Reading an antibody interface on the protease Prp

The surface this antibody covers is made of helices, neighbouring strands and loops, and it mixes hydrophobic side chains with polar and charged ones. It belongs to the ribosomal processing cysteine protease Prp from a Clostridiales bacterium. Every structure and outcome here is computed, and nothing has been measured in a laboratory.

Target sequence: MVKVIIFTNRGILRGFSISGHAGSAAAGKDIVCAAVSSAAYLVANTITDVIGIKAQPKVDEATMCLKLTKEKSIKAQVILKGFALHIKELEKAHPKNIKVIYGGVKNA

Starting antibody Fv: VH: QVQLQESGPGLVKPSETLSVTCTVSGGSSSSSGATWGWIRQPPGKGLEWIGSISINVFAYYNPSLKSRVTISVDTSKNQFSLKLSSVTAADTAVYYCARTRPSEAAALFPNGPQWFVHWGQGTLVTVSS VL: DIQMTQSPSTLSASVGDSVTITCRASQSVDDYLAWYQQKPGKAPKLLIYKASKLESGVPSRFSGSGSGTEFTLTISSLQPDDFATYYCQQHSWRTYTFGQGTKLEIK

The predicted pose of the binder on its target:
Amino acid sequence: MVKVIIFTNRGILRGFSISGHAGSAAAGKDIVCAAVSSAAYLVANTITDVIGIKAQPKVDEATMCLKLTKEKSIKAQVILKGFALHIKELEKAHPKNIKVIYGGVKNA
Amino acid sequence: QVQLQESGPGLVKPSETLSVTCTVSGGSSSSSGATWGWIRQPPGKGLEWIGSISINVFAYYNPSLKSRVTISVDTSKNQFSLKLSSVTAADTAVYYCARTRPSEAAALFPNGPQWFVHWGQGTLVTVSS
Amino acid sequence: DIQMTQSPSTLSASVGDSVTITCRASQSVDDYLAWYQQKPGKAPKLLIYKASKLESGVPSRFSGSGSGTEFTLTISSLQPDDFATYYCQQHSWRTYTFGQGTKLEIK
Repeated sequence: MVKVIIFTNRGILRGFSISGHAGSAAAGKDIVCAAVSSAAYLVANTITDVIGIKAQPKVDEATMCLKLTKEKSIKAQVILKGFALHIKELEKAHPKNIKVIYGGVKNA
Repeated sequence: QVQLQESGPGLVKPSETLSVTCTVSGGSSSSSGATWGWIRQPPGKGLEWIGSISINVFAYYNPSLKSRVTISVDTSKNQFSLKLSSVTAADTAVYYCARTRPSEAAALFPNGPQWFVHWGQGTLVTVSS
Repeated sequence: DIQMTQSPSTLSASVGDSVTITCRASQSVDDYLAWYQQKPGKAPKLLIYKASKLESGVPSRFSGSGSGTEFTLTISSLQPDDFATYYCQQHSWRTYTFGQGTKLEIK
């Protein structure tokens, strides 16, 4: 199960947290993990290197977390909304493997 | 046992391109989750990361060198290579290749851990006329 | 870009002493910090990863601590083999940055 938390505060997307369990992989789980991780890198790289927002995504084998301050997140709404749309569609296609949750983030 | 061996030109003229190749031998470690890096050390000075590449063929470079650096992988030869263009005397250094510990194949983000565990012995490249 | 500053640049100590080397990041790197040991003519050797985790085969007299912007490497009960240069290194996102090094010399 890949869990995706989309951080939101008063309708503004503030980032995301992705966690996946490393364990026995079922058939098709590798495809789901690849799709989610590729989308996450696209969004994080766009924010840091294309838009040019100073941010430090945190990446471990099982997790990626990107949290933006309010000011920074305003500049990233298009790519974050695109991510939310994309990952929700992946959840619909793979409901046993992906869970998407909207979660609040306190001010930063 | 994973072993890394650098092979380089020894001497390069100013303005030319420096090329170093790292050959990987031993071990059948999964290619997923490994990051390969180039690190240099000018004589008597500290370590400087040049760039790295992962199994997703993402190359990341030191911003101060980015315009002059290319890192590439040839998986059929178990080699990864560094090219540094337009060299000056400031590029004289020992060049190391290094690799992180490979991640589990089912890892969600197989680019970690990001700590260089395996190192080659280093090769000195001198930039001089 | 994240800059890593080590202190002291040089440290003199005797066998049996305990020493502490510090590393400061220009911005938070959480716990994504490693410590390496390097002897003359040799490649660096990983000692500590993730700020405080001891690499396999490294003696327990080495320990790391800290998070965010301030980190320490402590070597208790120095042995002759411990006289070397020590580097911290961060990798919080995409780039790697080394500190300038701390040379630990025998008194």

Numbering runs sequentially along each chain. Binder residues are marked VH or VL, and the rest are the target's.

In the starting model, VH L108 and F109 in CDR-H3 rest between the target's helical and strand residues, with their backbones hydrogen-bonded to that of target E61. VL W93 lies against target Y41, A44 and V59. Salt bridges join VL D30, K50 and R94 to target K58, D60 and D49, respectively. Each trial modifies the running best, initially this design, and is compared with it.

Trial 1. What follows from L to W at position 108 of VH, with W to V at position 93 of VL?

Prediction: Binding is greatly reduced, and the model cannot place the antibody reliably. VH L108 had nestled against target V2, S19 and C33, where tryptophan may be too bulky. Valine probably cannot span the surface from target Y41 to V59 that VL W93 covered, and it cannot supply the side-chain hydrogen bond to target T48. Either substitution could be responsible.

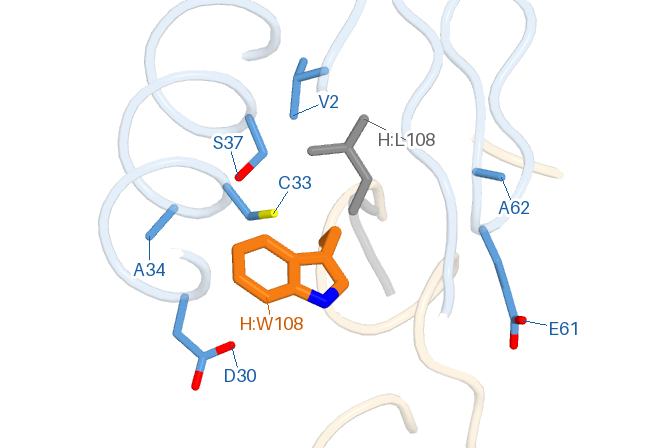
VH L108W, laid onto the earlier pose near target V2, C33 and E61, with the old side chain gray, the new one orange and target residues blue. Each close-up shows one of several predicted models, with close polar atoms joined by dashes; the description keeps to bonds found in a majority of the models.

Trial 2. What is the effect of E to F at position 104 and F to N at position 109, both in VH?

Prediction: The pair greatly reduces binding and leaves the complex uncertain. VH E104 only grazed target A22 and E61, whereas VH F109 sat among target I18, A40, Y41, V59 and M64. Putting a small polar amide in those hydrophobic surroundings is the likelier cause, though it is not tested alone.

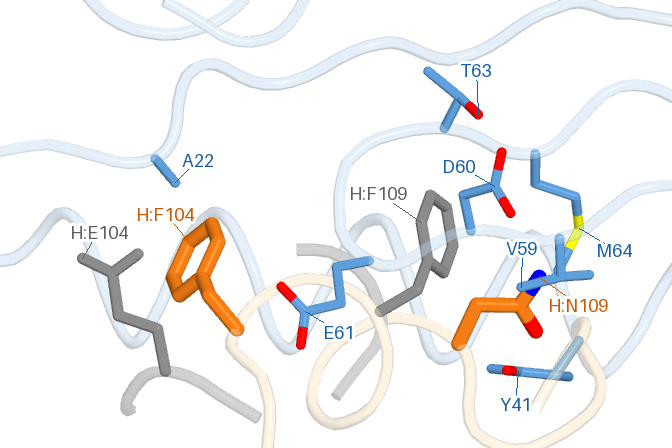
VH F109N and E104F, laid onto the earlier pose near target A22, Y41, V59 and E61.

Trial 3. How does the design respond to G to L at position 112 of VH and S to G at position 28 of VL?

Prediction: Binding is sharply reduced, with no trustworthy binding arrangement. Neither original residue touched the target consistently, so lost contacts do not explain this. Leucine might crowd CDR-H3, or glycine might loosen CDR-L1.

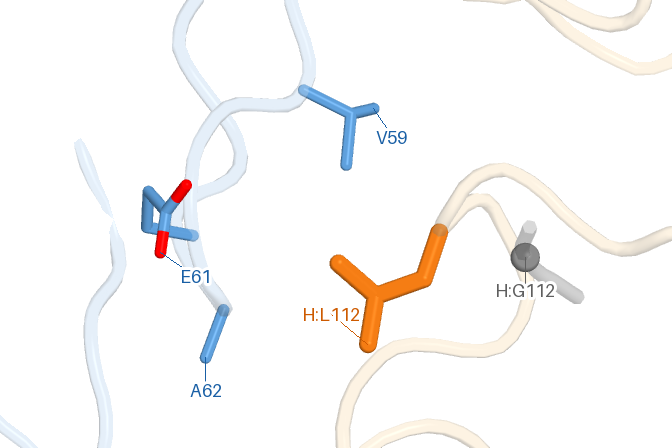
VH G112L near target V59, E61 and A62.

Trial 4. What comes of N to E at position 111 of VH and W to K at position 93 of VL?

Prediction: There is a large reduction in binding, and the model settles on no clear complex. VH N111 merely brushed target Y41. Lysine at VL 93 replaces a broad ring with a flexible, charged chain, which plausibly suits target Y41, A44, P57 and V59 poorly. The new glutamate may also contribute.

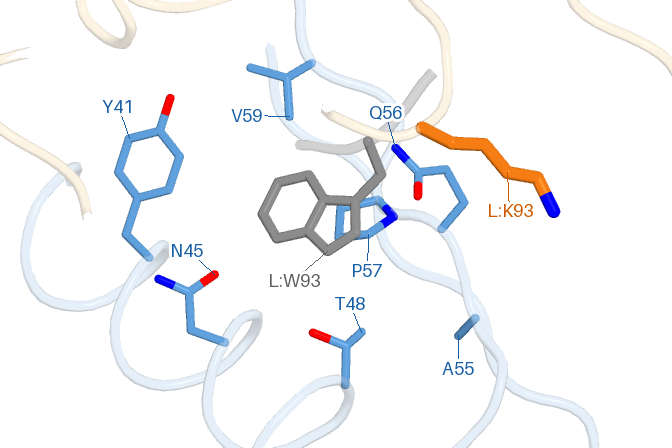
VL W93K near target Y41, T48, P57 and V59.

Trial 5. What follows from G to A at position 112 of VH and R to K at position 94 of VL?

Prediction: Binding is improved, and both substitutions enter the running best. VH A112 now touches target V59 and D60, which suggests room for a methyl group where leucine may have been too large. VL K94 keeps the arginine's salt bridge to target D49 and hydrogen bond to N45, and adds a hydrogen bond to T48. VL W93 also reaches target M64. The gain cannot be assigned to one substitution.

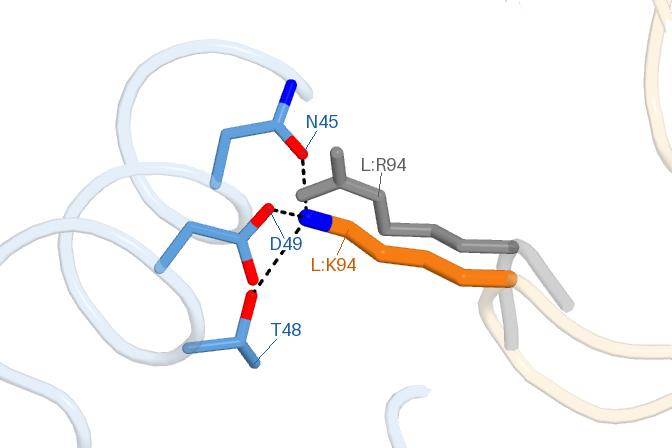
VL R94K beside target N45, T48 and D49.

Trial 6. What is the effect of F to D at position 58 of VH and K to Y at position 94 of VL?

Prediction: Binding is much reduced, and the antibody's placement becomes doubtful. Tyrosine lacks the positive charge with which VL K94 paired with target D49. VH F58, in CDR-H2, only skimmed target N45, but aspartate there adds negative charge near an already acidic patch. Both changes could be unfavorable.

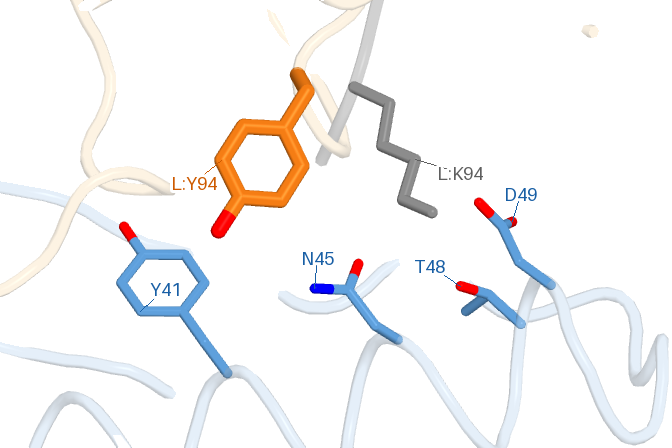
VL K94Y, laid onto the earlier pose near target N45, T48 and D49.

Trial 7. How does the design respond to W to Y at position 93 and K to N at position 94, both in VL?

Prediction: These greatly reduce binding, and no dependable complex emerges. Tyrosine is aromatic but offers less surface than the tryptophan that stretched across target Y41, P57 and M64. Asparagine can form hydrogen bonds but cannot replace the salt bridge to target D49. Whether tyrosine alone would be tolerated remains open.

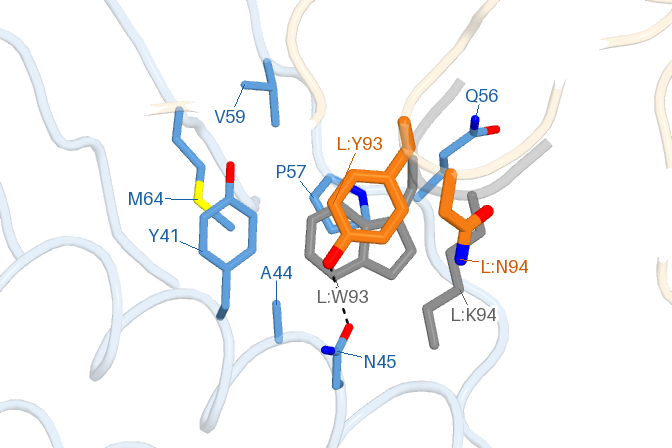
VL W93Y and K94N near target Y41, N45, P57 and M64.

Trial 8. What comes of N to F at position 111 of VH and Y to F at position 32 of VL?

Prediction: Binding is greatly reduced. VH F111 does gain contact with target Y41, including a backbone hydrogen bond, while the ring at VL 32 exchanges target K58 for D60. However, VH S103 loses its hydrogen bond to target E61, VH A107 leaves that same residue, and VH L108 leaves target V2. The new contacts may come at the cost of how CDR-H3 sits overall.

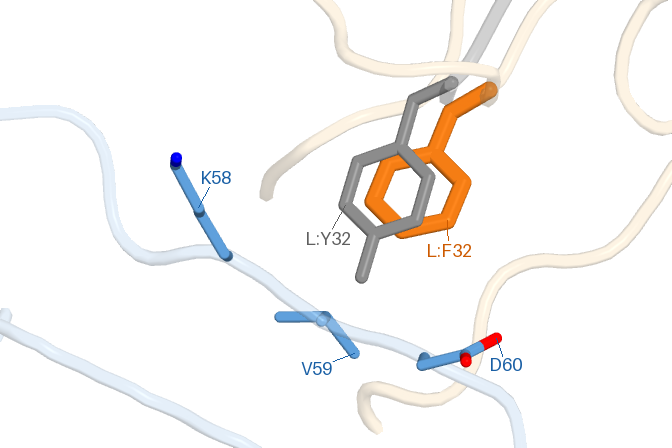
VL Y32F beside target K58, V59 and D60.

Trial 9. What follows from V to I at position 29 and S to T at position 92, both in VL?

Prediction: The pair improves binding and is carried forward. VL T92 retains serine's hydrogen bond to target Q56, leans against K58 and forms a backbone-to-backbone hydrogen bond with V59. Its branched side chain may favor an extended backbone suited to pairing with the target strand. VL 29 makes no lasting target contact before or after, though isoleucine could help indirectly. The gain comes despite VL W93 losing its contact with target N45 and its hydrogen bond to T48.

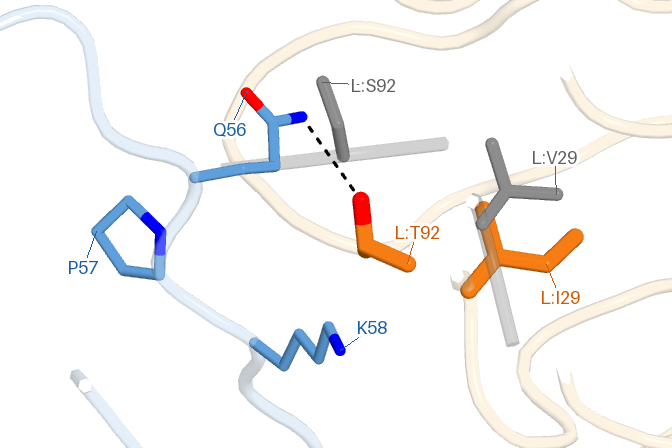
VL S92T and V29I, with target Q56, P57 and K58.

Trial 10. What is the effect of A to S at position 107 of VH and Y to A at position 32 of VL?

Prediction: Binding is reduced. VH 107 touches target E61 with either side chain. In the running best, VL Y32 lies along target K58, V59 and D60 and hydrogen-bonds to D60 and T63, all of which alanine gives up. VL T92 also loses its hold on target K58 and V59, and VL I2 leaves target Q56. VL W93 regains target N45 and T48, but that apparently does not offset the weaker grip on the strand.

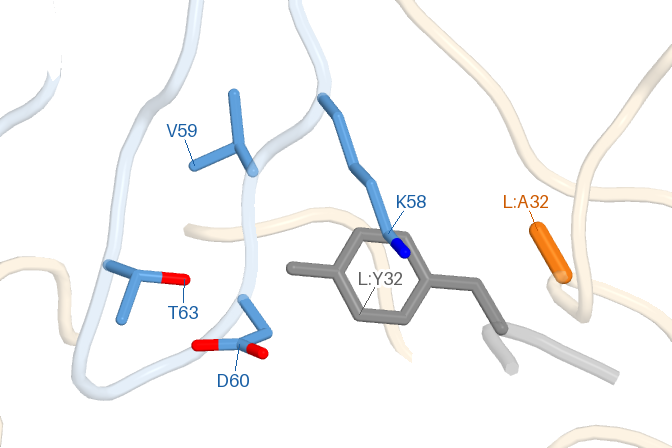
VL Y32A beside target K58, V59, D60 and T63.

Trial 11. How does the design respond to L to A at position 108 of VH and W to I at position 93 of VL?

Prediction: A steep reduction in binding follows, with the complex poorly defined. Alanine probably leaves a gap where VH L108 met target V2, S19, G20, C33 and A62. Isoleucine keeps VL 93 hydrophobic but lacks the flat ring that lay against target Y41 and P57. As in trial 1, the two positions cannot be judged separately.

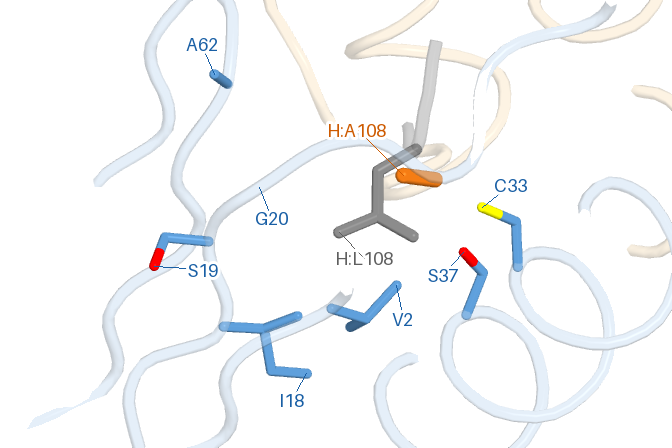
VH L108A near target V2, S19, G20 and C33.

Trial 12. What comes of A to S at position 105 and W to P at position 115, both in VH?

Prediction: Binding is improved, making this the running best. Neither position has a persistent target contact before or after, so contacts do not explain the gain. Proline restricts the backbone and might help CDR-H3 hold a useful shape, but the serine could matter too.

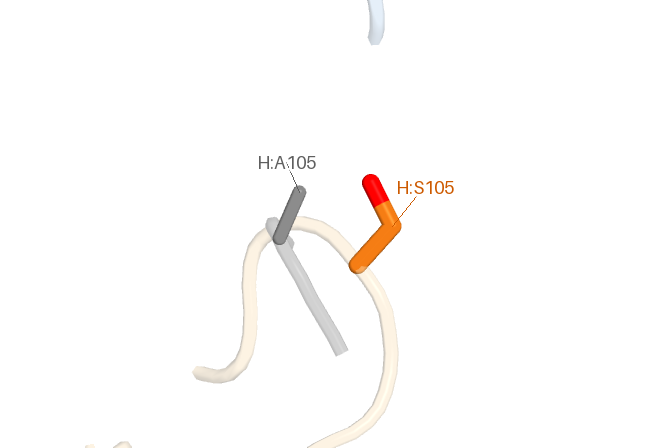
VH A105S, with no target residue near enough to be drawn.

Trial 13. What follows from E to A at position 104 and Q to S at position 114, both in VH?

Prediction: Binding is essentially unchanged, so the running best stays. VH 104 goes from a backbone hydrogen bond with target E61 to a glancing touch. VH 114 loses contact with that glutamate, and VH S103 loses its hydrogen bond to it. Meanwhile VH A106 gains a backbone hydrogen bond with target A22, and VH L108 reaches target G20. These gains and losses may roughly cancel.

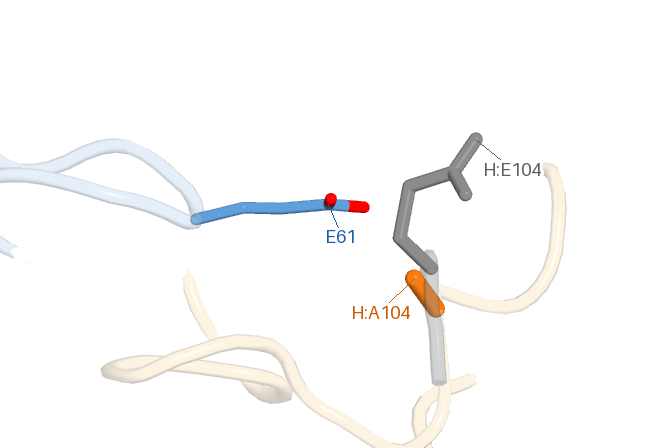
VH E104A beside target E61.

Trial 14. What is the effect of F to Y at position 109 of VH and D to L at position 30 of VL?

Prediction: Binding is greatly reduced, and the model is unsure where the antibody belongs. Tyrosine adds a hydroxyl to a ring enclosed by target I18, S37, Y41, V59 and M64, where it may lack room or a polar partner. Leucine at VL 30 removes the salt bridge to target K58. Either could account for the loss.

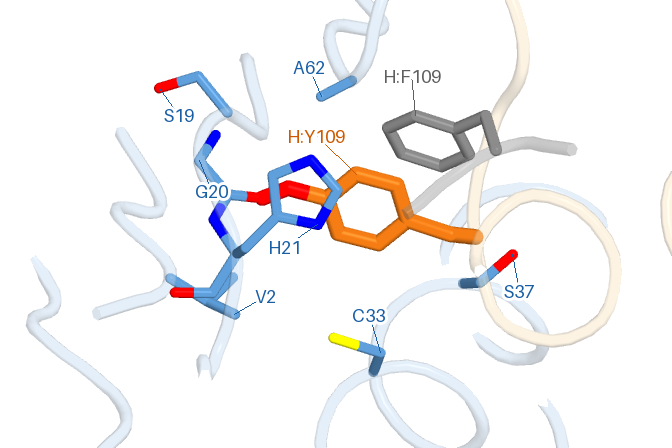
VH F109Y near target S19, C33, S37 and A62.

Trial 15. How does the design respond to F to D at position 109 and P to L at position 113, both in VH?

Prediction: The substitutions leave binding far reduced and the complex unresolved. Aspartate puts a charge in the largely hydrophobic site that VH F109 filled, close to acidic target E61, which is probably costly. VH P113 touched target V59 only lightly, but replacing it may also alter the loop's shape.

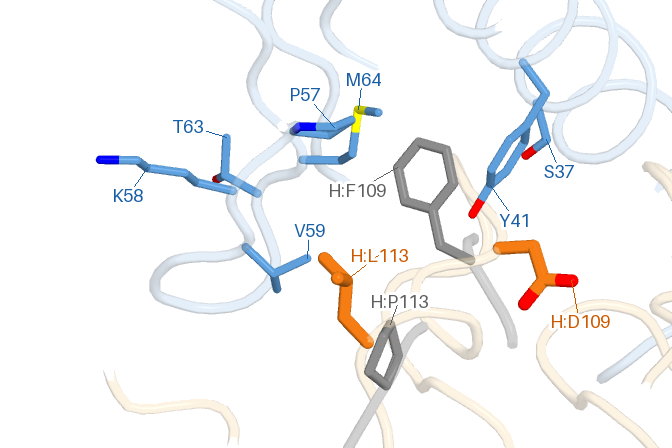
VH F109D and P113L near target S37, Y41, V59 and M64.

Trial 16. What comes of P to G at position 102 and S to A at position 103, both in VH?

Prediction: Binding is about the same, and neither substitution is kept. Alanine cannot make the hydrogen bond from VH S103 to target E61, and both new residues only graze that glutamate. VH Q114 switches from resting against it to hydrogen-bonding with it, perhaps compensating.

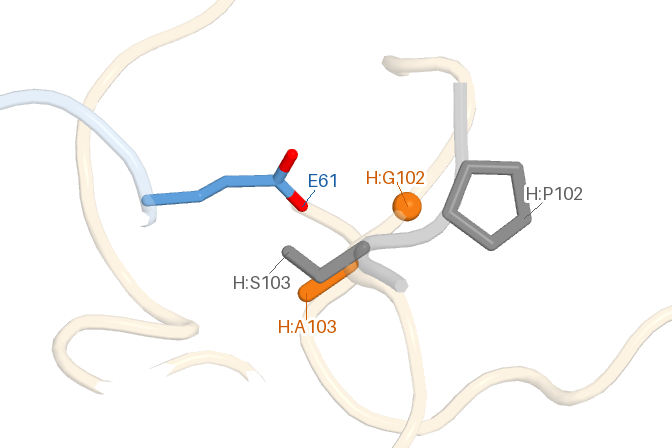
VH S103A and P102G beside target E61.

The best design overall is the one from trial 12. It carries VH A105S, G112A and W115P with VL V29I, S92T and R94K. Its interface is modelled with confidence, and its predicted binding is greatly improved over the start.

Final design: VH: QVQLQESGPGLVKPSETLSVTCTVSGGSSSSSGATWGWIRQPPGKGLEWIGSISINVFAYYNPSLKSRVTISVDTSKNQFSLKLSSVTAADTAVYYCARTRPSESAALFPNAPQPFVHWGQGTLVTVSS VL: DIQMTQSPSTLSASVGDSVTITCRASQSIDDYLAWYQQKPGKAPKLLIYKASKLESGVPSRFSGSGSGTEFTLTISSLQPDDFATYYCQQHTWKTYTFGQGTKLEIK

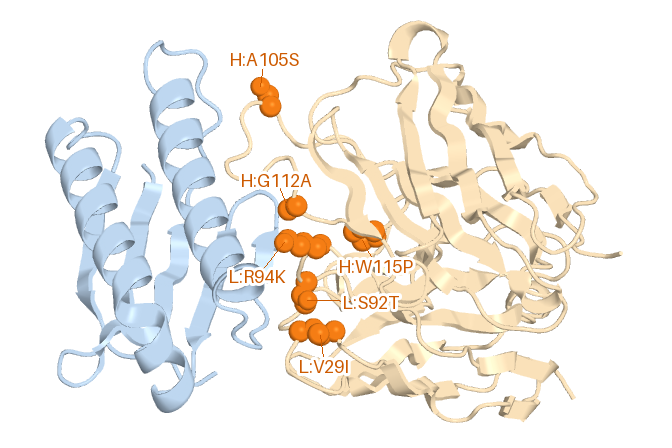
The whole final complex, with the target pale blue, the binder pale orange and side chains that differ from the start as orange spheres.

The predictions favor a hydrophobic centre: leucine at VH 108 against target V2 and C33, phenylalanine at VH 109 among target I18, Y41, V59 and M64, and tryptophan at VL 93 across target Y41, A44 and P57. Every variant that replaced one of these fared far worse, although each carried a second substitution.

Along the target strand and its adjoining loops, they favor backbone hydrogen bonds from VH 108 and 109 to target E61 and from a threonine at VL 92 to target V59. Tyrosine suits VL 32, where it offers both a ring and hydrogen bonds to target D60 and T63, and a small alanine suits VH 112. The favored charges complement the target: aspartate at VL 30 for target K58, lysine at VL 50 for D60 (a position never varied), and lysine at VL 94 for D49. The side chains at VH 102, 103, 104 and 114 appear more forgiving.

The predictions argue against resizing the central hydrophobic residues or making them polar, giving up salt bridges, stripping the ring from VL 32, and adding bulk at VH 111 or 112. Because all substitutions came in pairs, these are inferred preferences, and real binding remains untested.